A glutamine, its amide able both to donate and to accept hydrogen bonds, sits on a loop between a helix and a strand of the target, a VOC domain-containing protein from Pseudomonadota. An 81-residue minibinder faces this site with three strands and adjoining loops. All structures and binding effects described here are computed rather than measured, and may be mistaken.

Target sequence: MKRLHIHMSVEDLSRSIGFYSALFASQPTMVKSDYAKWMLEDPRVNFAISTRGREPGLDHLGIQVETGDELQEVYARLRQAGGDIIEQGQTTCCYARSEKSWIDDPAGIAWETFRTTGESTDYGDGSGENGARVAHEKPAEKPSACCAPQAAPKQSSACC

Starting binder: QIGEDDFTISIMAYMDEKKGEIAGFFFAKPKGEPKKSNFVMQIKIPLKSLDQDPYEVAERALEENRDEIYAKAIRVLEALQ

The predicted pose of the binder on its target:
Amino acid sequence: MKRLHIHMSVEDLSRSIGFYSALFASQPTMVKSDYAKWMLEDPRVNFAISTRGREPGLDHLGIQVETGDELQEVYARLRQAGGDIIEQGQTTCCYARSEKSWIDDPAGIAWETFRTTGESTDYGDGSGENGARVAHEKPAEKPSACCAPQAAPKQSSACC
Amino acid sequence: QIGEDDFTISIMAYMDEKKGEIAGFFFAKPKGEPKKSNFVMQIKIPLKSLDQDPYEVAERALEENRDEIYAKAIRVLEALQ
């Protein structure tokens, strides 16, 4: 059984949570400071929102599958349609680990085909285990140039 | 007519370090409809420490604003009948 995936980039997470929760008559399945997700059965959708520095609006679409066989089935159909699939293997993004691929549709919208294999406490950078990246993904936002990750807060006081 | 015994309040919350606040979200779940969760309102609470638990802060906000939250929950559920 497959599920449609929609990822929206939003400016205000809390306001967006209120709106989509009302629209779906459902609270999010997961809420983080930069991300929220609704795993809905009716409609059968994986709906996600994030504030990870992207322009507001549609970030990407996707097909979530439950098995590796379903994943390969979708890949086969996309190859027969002449698409250039970018397979990433195992990746961590959006607080989840998944096996996935990307393809751009004729309208220029990125489509993710993925099977979720686990959860992550880290948002992740979207890099595949084979190092592949898609054009629509920005590199993981580093902390501001003066607030690189470090063990002590003293480094951040002048720039943050 | 809908009373406080006809639903429960569900809470979700997160800490927003950049805005210096905890956002709490309150939902009305009608008894007998386990898949329904109807958005009631949100409350933003100034962040006092990075060690705060967002869910516990939101639970306290529910207690402190109980009359308003329950009144709105009743109105939301009545509008959906």
């Amino acid at each position: 059984m497959k599920r449609l995936h929609i990822h929206m980039s939003v400016e205000d997470l809390s306001r967006s949570i209120g709106f989509y929760s009302a629209l779906f008559a459902s609270q999010p399945t997961m809420v983080k400071s930069d991300y929220a997700k609704w795993m809905l059965e009716d409609p059968r959708v994986n709906f996600a929102i994030s504030t990870r520095g992207r322009e507001p609006g549609l970030d990407h679409l996707g097909i979530q599958v439950e098995t590796g066989d379903e994943l390969q089935e979708v890949y086969a159909r996309l190859r027969q349609a002449g698409g250039d699939i970018i397979e990433q293997g195992q990746t961590t993004c959006c607080y989840a680990r998944s096996e996935k691929s990307w393809i751009d549709d004729p309208a220029g919208i990125a489509w993710e085909t993925f099977r979720t294999t686990g959860e992550s406490t880290d948002y992740g950078d979207g890099s595949g285990e084979n190092g592949a990246r898609v054009a629509h993904e920005k590199p993981a936002e580093k902390p501001s140039a003066c607030c690189a990750p470090q063990a002590a807060p003293k480094q951040s006081s002048a720039c943050c | 007519q809908i009373g406080e015994d006809d639903f429960t309040i569900s809470i979700m919350a997160y800490m927003d370090e950049k805005k210096g606040e905890i956002a709490g979200f309150f939902f009305a779940k009608p008894k007998g409809e386990p898949k329904k969760s109807n958005f009631v309102m949100q409350i933003k609470i100034p962040l006092k420490s990075l060690d705060q638990d967002p869910y516990e802060v939101a639970e306290r906000a529910l207690e402190e604003n109980r009359d308003e939250i329950y009144a709105k929950a009743i109105r939301v559920l009545e509008a959906l009948q």

Each round edits the reference, the best binder so far, and is judged against it.

## Round 1: Two strands and a loop

Y14T/S37L/K44S is predicted to be strongly deleterious. In the reference, binder Tyr14 reaches from the first strand to the target's helix (Leu13, Ser14, Ile17) and its Val31–Ser33 stretch. Binder Ser37 hydrogen-bonds to the target loop at Ala25–Gln27, and binder Lys44 to target Ser14. The variant cannot be placed reliably, and no single edit can be blamed.

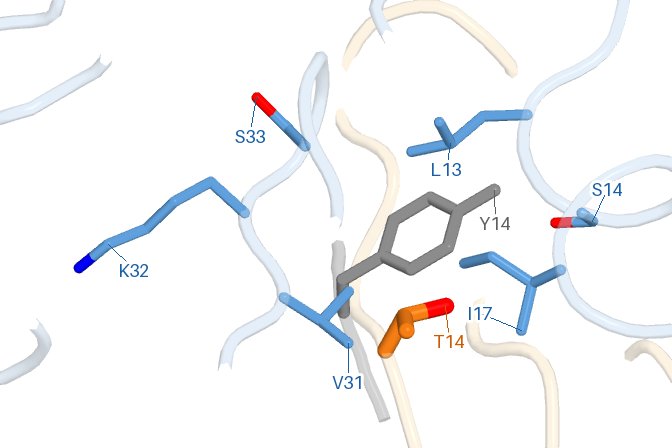
Y14T beside target Leu13, Ser14, Ile17 and Val31–Ser33, with the old side chain gray, the new one orange and target residues blue. In every panel, a dashed line is a polar contact in that particular model; the discussion ignores those that don't recur across predictions.

## Round 2: Leucine on the second strand

F25L is predicted to be neutral and is not kept. Binder Phe25 lies against target Ser14 and Ile17, whereas leucine retains only Ile17. Elsewhere, binder Gln42 gains a hydrogen bond to target Ser14, and binder Phe27 loses contact with target Ser21. A ring seems dispensable at position 25.

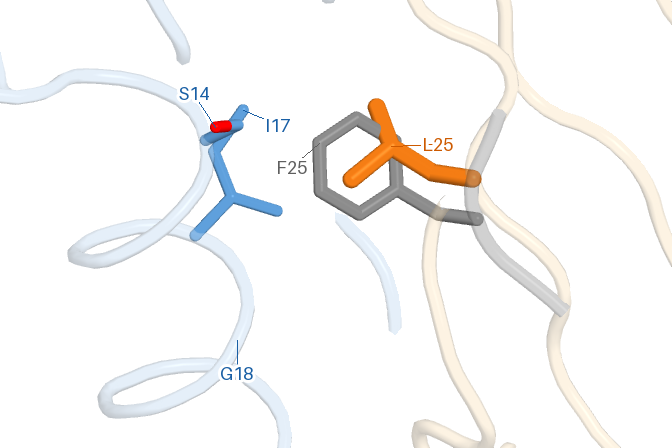
F25L with target Ser14, Ile17 and Gly18.

## Round 3: The first and third strands

S10T/M12L/Q42Y leaves the modelled interface about as good as before, so the reference stands. Binder Thr10 loses serine's hydrogen bond to target Gln27. Binder Leu12, shorter than methionine, keeps target Pro28 and Val31 but gives up Gln27 and Met30. Binder Tyr42 extends glutamine's contact with target Ser14 to Arg15, and binder Lys44 gains a salt bridge to target Asp12. Gains and losses may cancel.

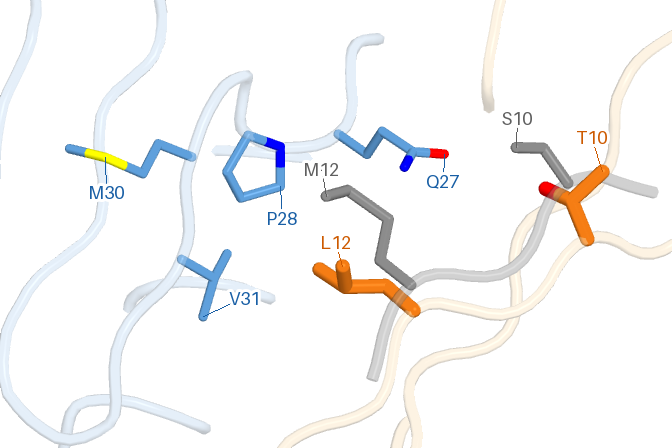
M12L and S10T with target Gln27, Pro28, Met30 and Val31.

## Round 4: A hydroxyl and two loop residues

The calculation strongly disfavors Y14F/K36I/S37N and yields no dependable complex. Phenylalanine lacks the hydroxyl with which binder Tyr14 can bond to the backbone of target Ser14. Binder Lys36 only grazes target Ala25, but its neighbour Ser37 pairs backbone to backbone with that target loop, where asparagine may fit poorly. These effects cannot be separated.

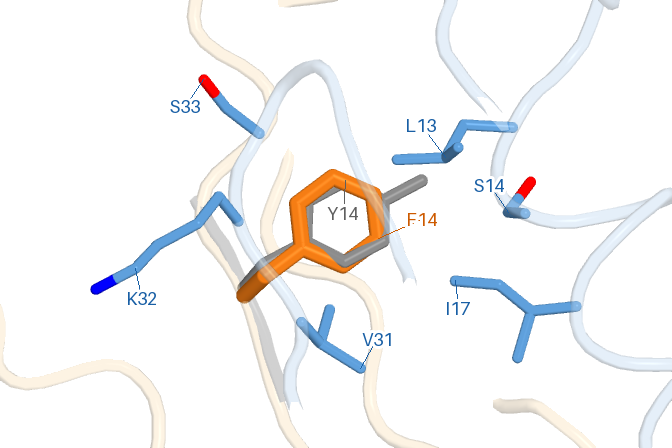
Y14F, laid onto the earlier design's pose, with target Leu13, Ser14, Ile17 and Val31–Ser33.

## Round 5: Charges and rings

F27E/K35Y is expected to hurt severely. Binder Phe27, on the second strand, covers target Ser21, Gln27 and Pro28, while binder Lys35 hardly reaches target Ala25. Burying a carboxylate in place of the ring is a plausible cost, although the variant's position is too uncertain to confirm it.

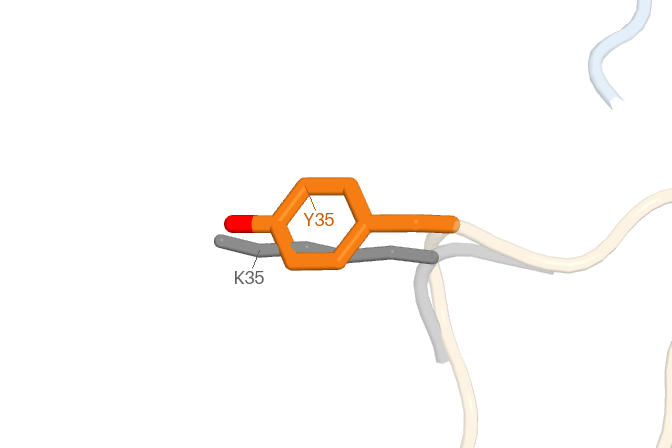
K35Y, laid onto the earlier design's pose, with no target residue near enough to draw.

## Round 6: Facing the helix

With F25Y/F39I, the modelled interface deteriorates. Both binder phenylalanines rest on the target helix, Phe39 against its Gly18, Ser21 and Ala22. The added hydroxyl or isoleucine's branching near the backbone might disturb that fit, but no trustworthy arrangement emerges to show which.

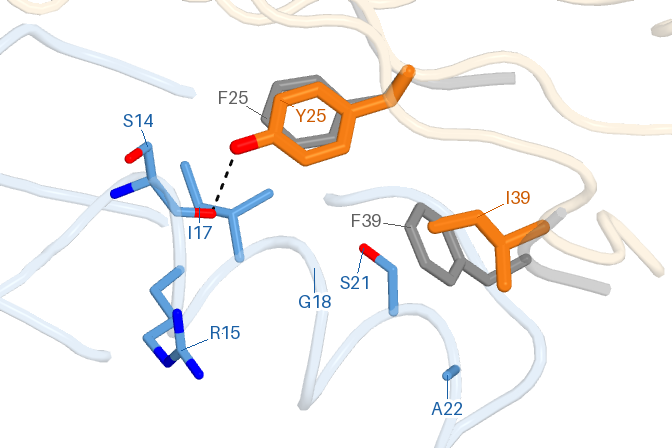
F25Y and F39I with target Ser14, Arg15, Ile17, Gly18, Ser21 and Ala22.

## Round 7: Leucine on the third strand

F39L is predicted to be beneficial and enters the reference. Leucine keeps the contact with target Gly18, whose lack of a side chain allows close approach, but gives up target Ser21 and Ala22. The contacts do not explain the gain.

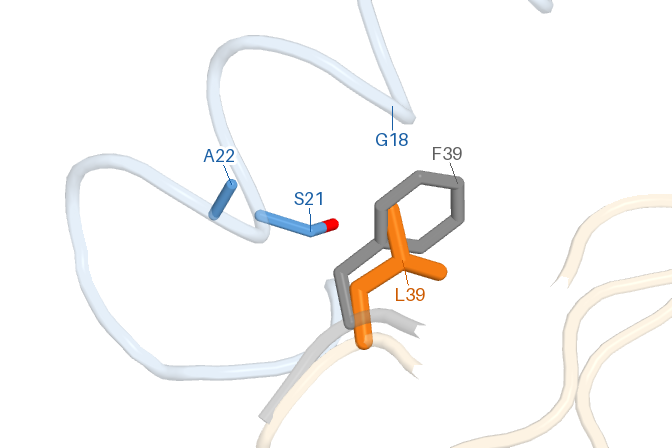
F39L with target Gly18, Ser21 and Ala22.

## Round 8: Two polar positions

S37M/K44T is heavily disfavored by the calculation, with no reliable placement on the target. Methionine lacks serine's hydroxyl for bonding to target Gln27, and threonine is probably too short to replace lysine's bond to target Ser14. Either change could be responsible.

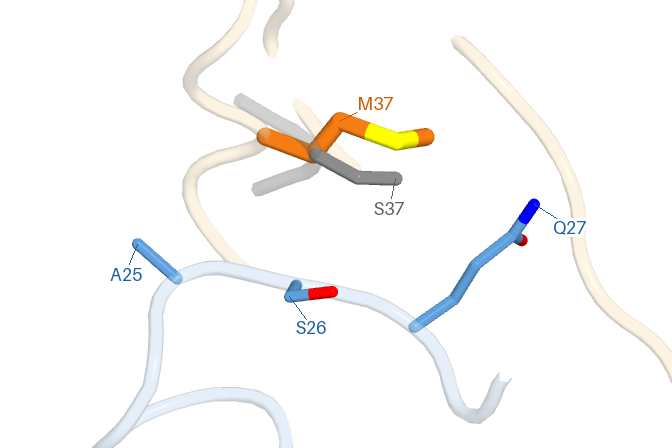
S37M with target Ala25, Ser26 and Gln27.

## Round 9: The start of the third strand

The modelled interface improves with N38Y, which is carried forward. Binder Asn38 only brushes target Ala25, whereas tyrosine settles against it. The broad ring probably offers the alanine a better nonpolar partner than the short amide does.

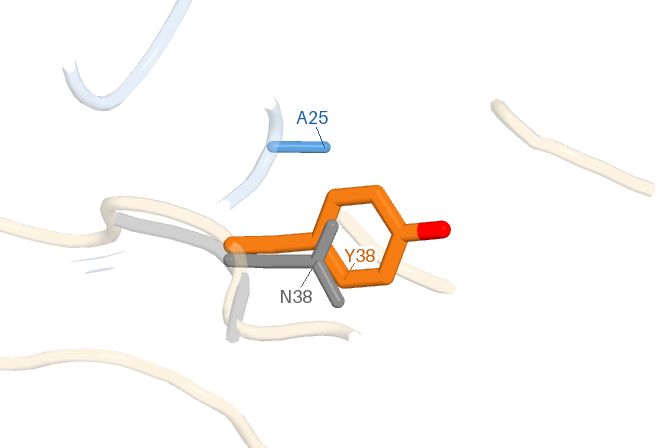
N38Y with target Ala25.

## Round 10: Methionine in a loop

K18M is expected neither to help nor to hurt, and is set aside. Neither side chain makes lasting contact with the target from this binder loop. A new hydrogen bond from binder Gln42 to the backbone of target Ser14 brings no evident advantage.

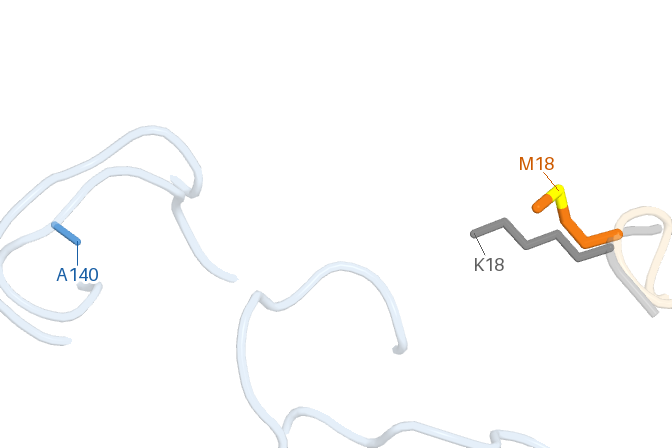
K18M with target Ala140.

## Round 11: An amide on the first strand

Y14N makes the modelled interface deteriorate sharply. Asparagine still hydrogen-bonds to target Ser14, but tyrosine's packing against target Leu13, Ile17, Val31 and Ser33 disappears, as does the bond from binder Lys44 to target Ser14. This isolated edit suggests that a polar contact cannot replace a ring spanning the target's helix and strand.

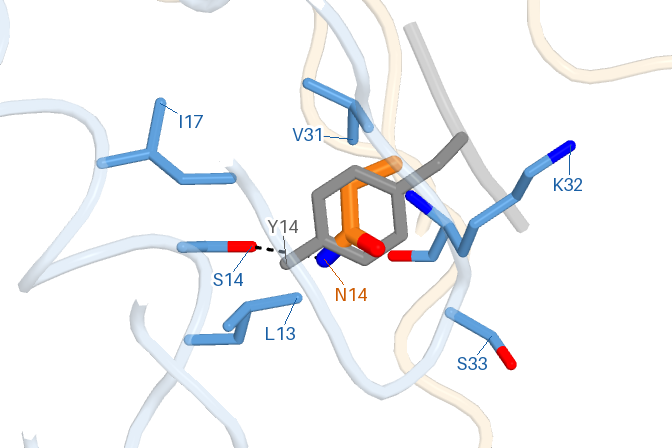
Y14N with target Leu13, Ser14, Ile17 and Val31–Ser33.

## Round 12: Valine in a loop

The calculation is indifferent to K18V, and lysine stays. Valine also finds no stable target partner, and binder Gln42 again bonds to the backbone of target Ser14. Binder position 18 appears to lie outside the working interface.

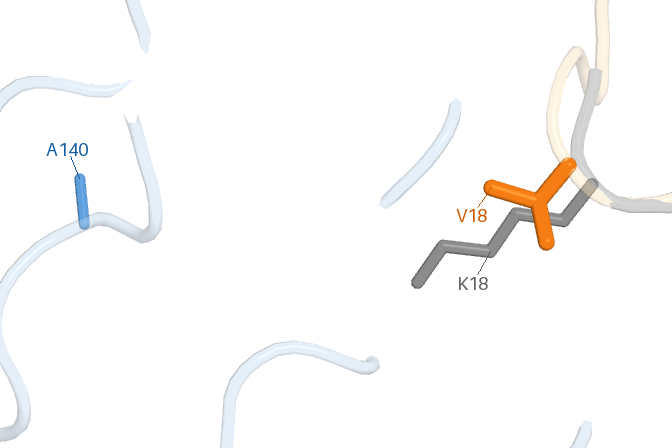
K18V with target Ala140.

## Round 13: A ring near the target loop

K36Y is predicted to be neutral and is not retained. Like lysine, tyrosine only skims target Ala25. Comparison with N38Y suggests that a ring is useful here only where the binder backbone presents it to the surface.

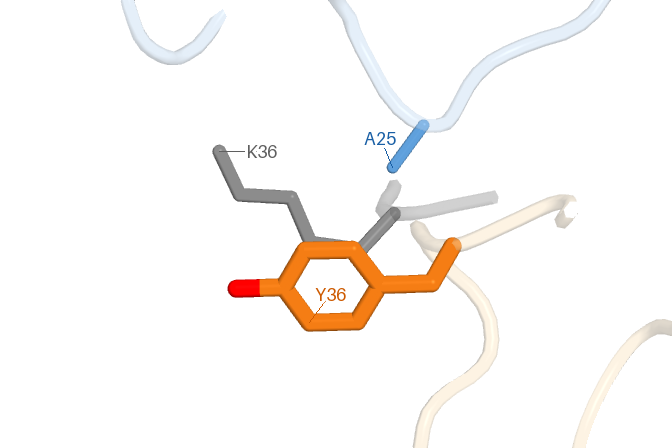
K36Y with target Ala25.

## Round 14: Three branched side chains

Y14V/K36V/L39T is expected to hurt. Binder Val14 keeps only target Val31 among tyrosine's partners, and binder Thr39 loses leucine's packing against target Gly18. Binder position 36 stays marginal, while Lys44 loses its bond to target Ser14. Reduced coverage of the helix is a likely cause, though the edits' shares are unknown.

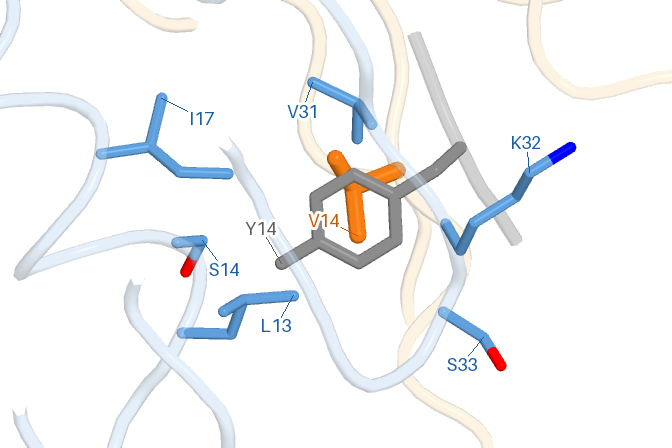
Y14V with target Leu13, Ser14, Ile17 and Val31–Ser33.

## Round 15: Two larger nonpolar residues

A23V/L39F is favored by the calculation and becomes the reference. Binder Phe39 regains target Ser21 and Ala22 alongside Gly18, while binder Val23, like alanine, scarcely meets target Ser14. Binder Gln42 now rests against that serine, and binder Lys19 loses its salt bridge to target Asp12. Since leucine is preferred in round 7, the gain may depend on Val23 or neighbouring Tyr38 in the binder.

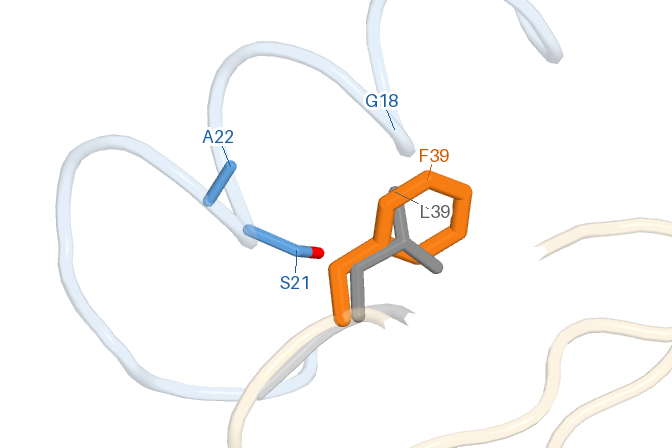
L39F, with the old binder laid onto the new pose, beside target Gly18, Ser21 and Ala22.

## Round 16: A methionine and two tyrosines

K36M/F39Y/Q42Y is predicted to be beneficial, and all three edits are kept. Binder Tyr39 preserves phenylalanine's helix contacts, and binder Met36 remains at the fringe of target Ala25. Binder Tyr42 reaches target Arg15 as well as Ser14. Elsewhere, binder Met12 gains target Met30, and binder Tyr14 loses its bond to the backbone of target Ser14. Wider helix coverage may contribute, but Q42Y also belongs to the neutral combination of round 3 and cannot take sole credit.

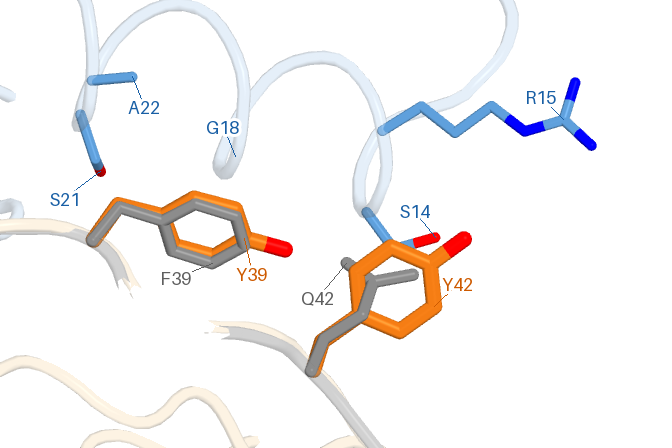
F39Y and Q42Y with target Ser14, Arg15, Gly18, Ser21 and Ala22.

## Round 17: A hydroxyl on the second strand

F25Y makes little predicted difference, so phenylalanine remains. Tyrosine keeps the packing against target Ser14 and Ile17 and adds a hydrogen bond to that serine, but binder Lys44 loses its own, apparently an even trade. This tolerance points toward F39I as the liability in round 6, although the surrounding sequence differs.

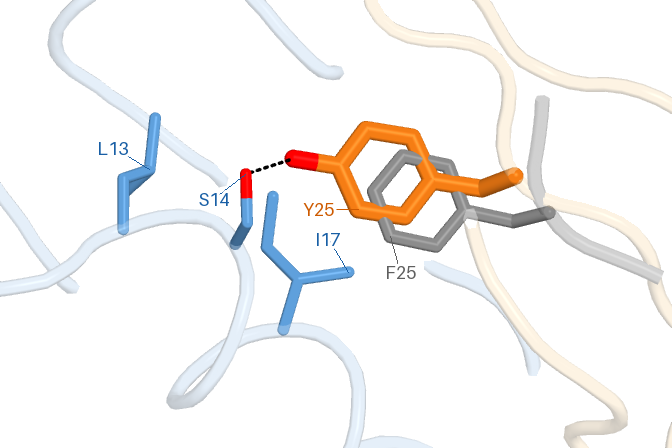
F25Y with target Leu13, Ser14 and Ile17.

## What the target asks of a binder

The best design comes from round 16. It carries A23V/K36M/N38Y/F39Y/Q42Y relative to the start, is strongly favored over it by the calculation, and has a confidently modelled interface.

Final binder: QIGEDDFTISIMAYMDEKKGEIVGFFFAKPKGEPKMSYYVMYIKIPLKSLDQDPYEVAERALEENRDEIYAKAIRVLEALQ

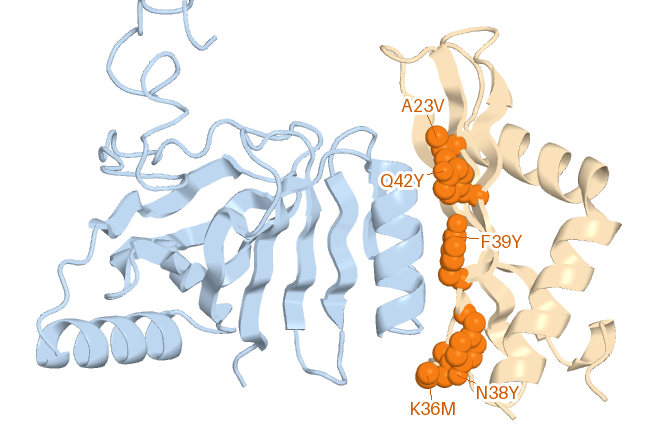
The final complex, with the target pale blue, the binder pale orange and side chains that differ from the start as orange spheres.

The predictions favor broad side chains laid across the target's helix and strand. The clearest case is binder Tyr14, which in the final model meets target Leu13 and Val31–Ser33. Binder position 25 accepts leucine, phenylalanine or tyrosine against target Ile17. Over target Gly18, binder position 39 suits leucine or an aromatic ring, depending on context, and the best combination adds binder Tyr42 against target Ser14 and Arg15.

At the target loop, the predictions favor binder Tyr38 against target Ala25. The best design also retains binder Met12 and Phe27 around target Pro28, and the small polar Ser10 and Ser37 bonded to target Gln27. Binder Lys44 keeps its bond to the helix at target Ser14. Binder positions 18 and 36 appear tolerant.

The calculation argues most directly against shrinking binder Tyr14. On evidence from combined edits only, it also discourages enlarging Ser37, shortening Lys44, placing an acid at position 27, or using isoleucine or threonine at position 39 of the binder.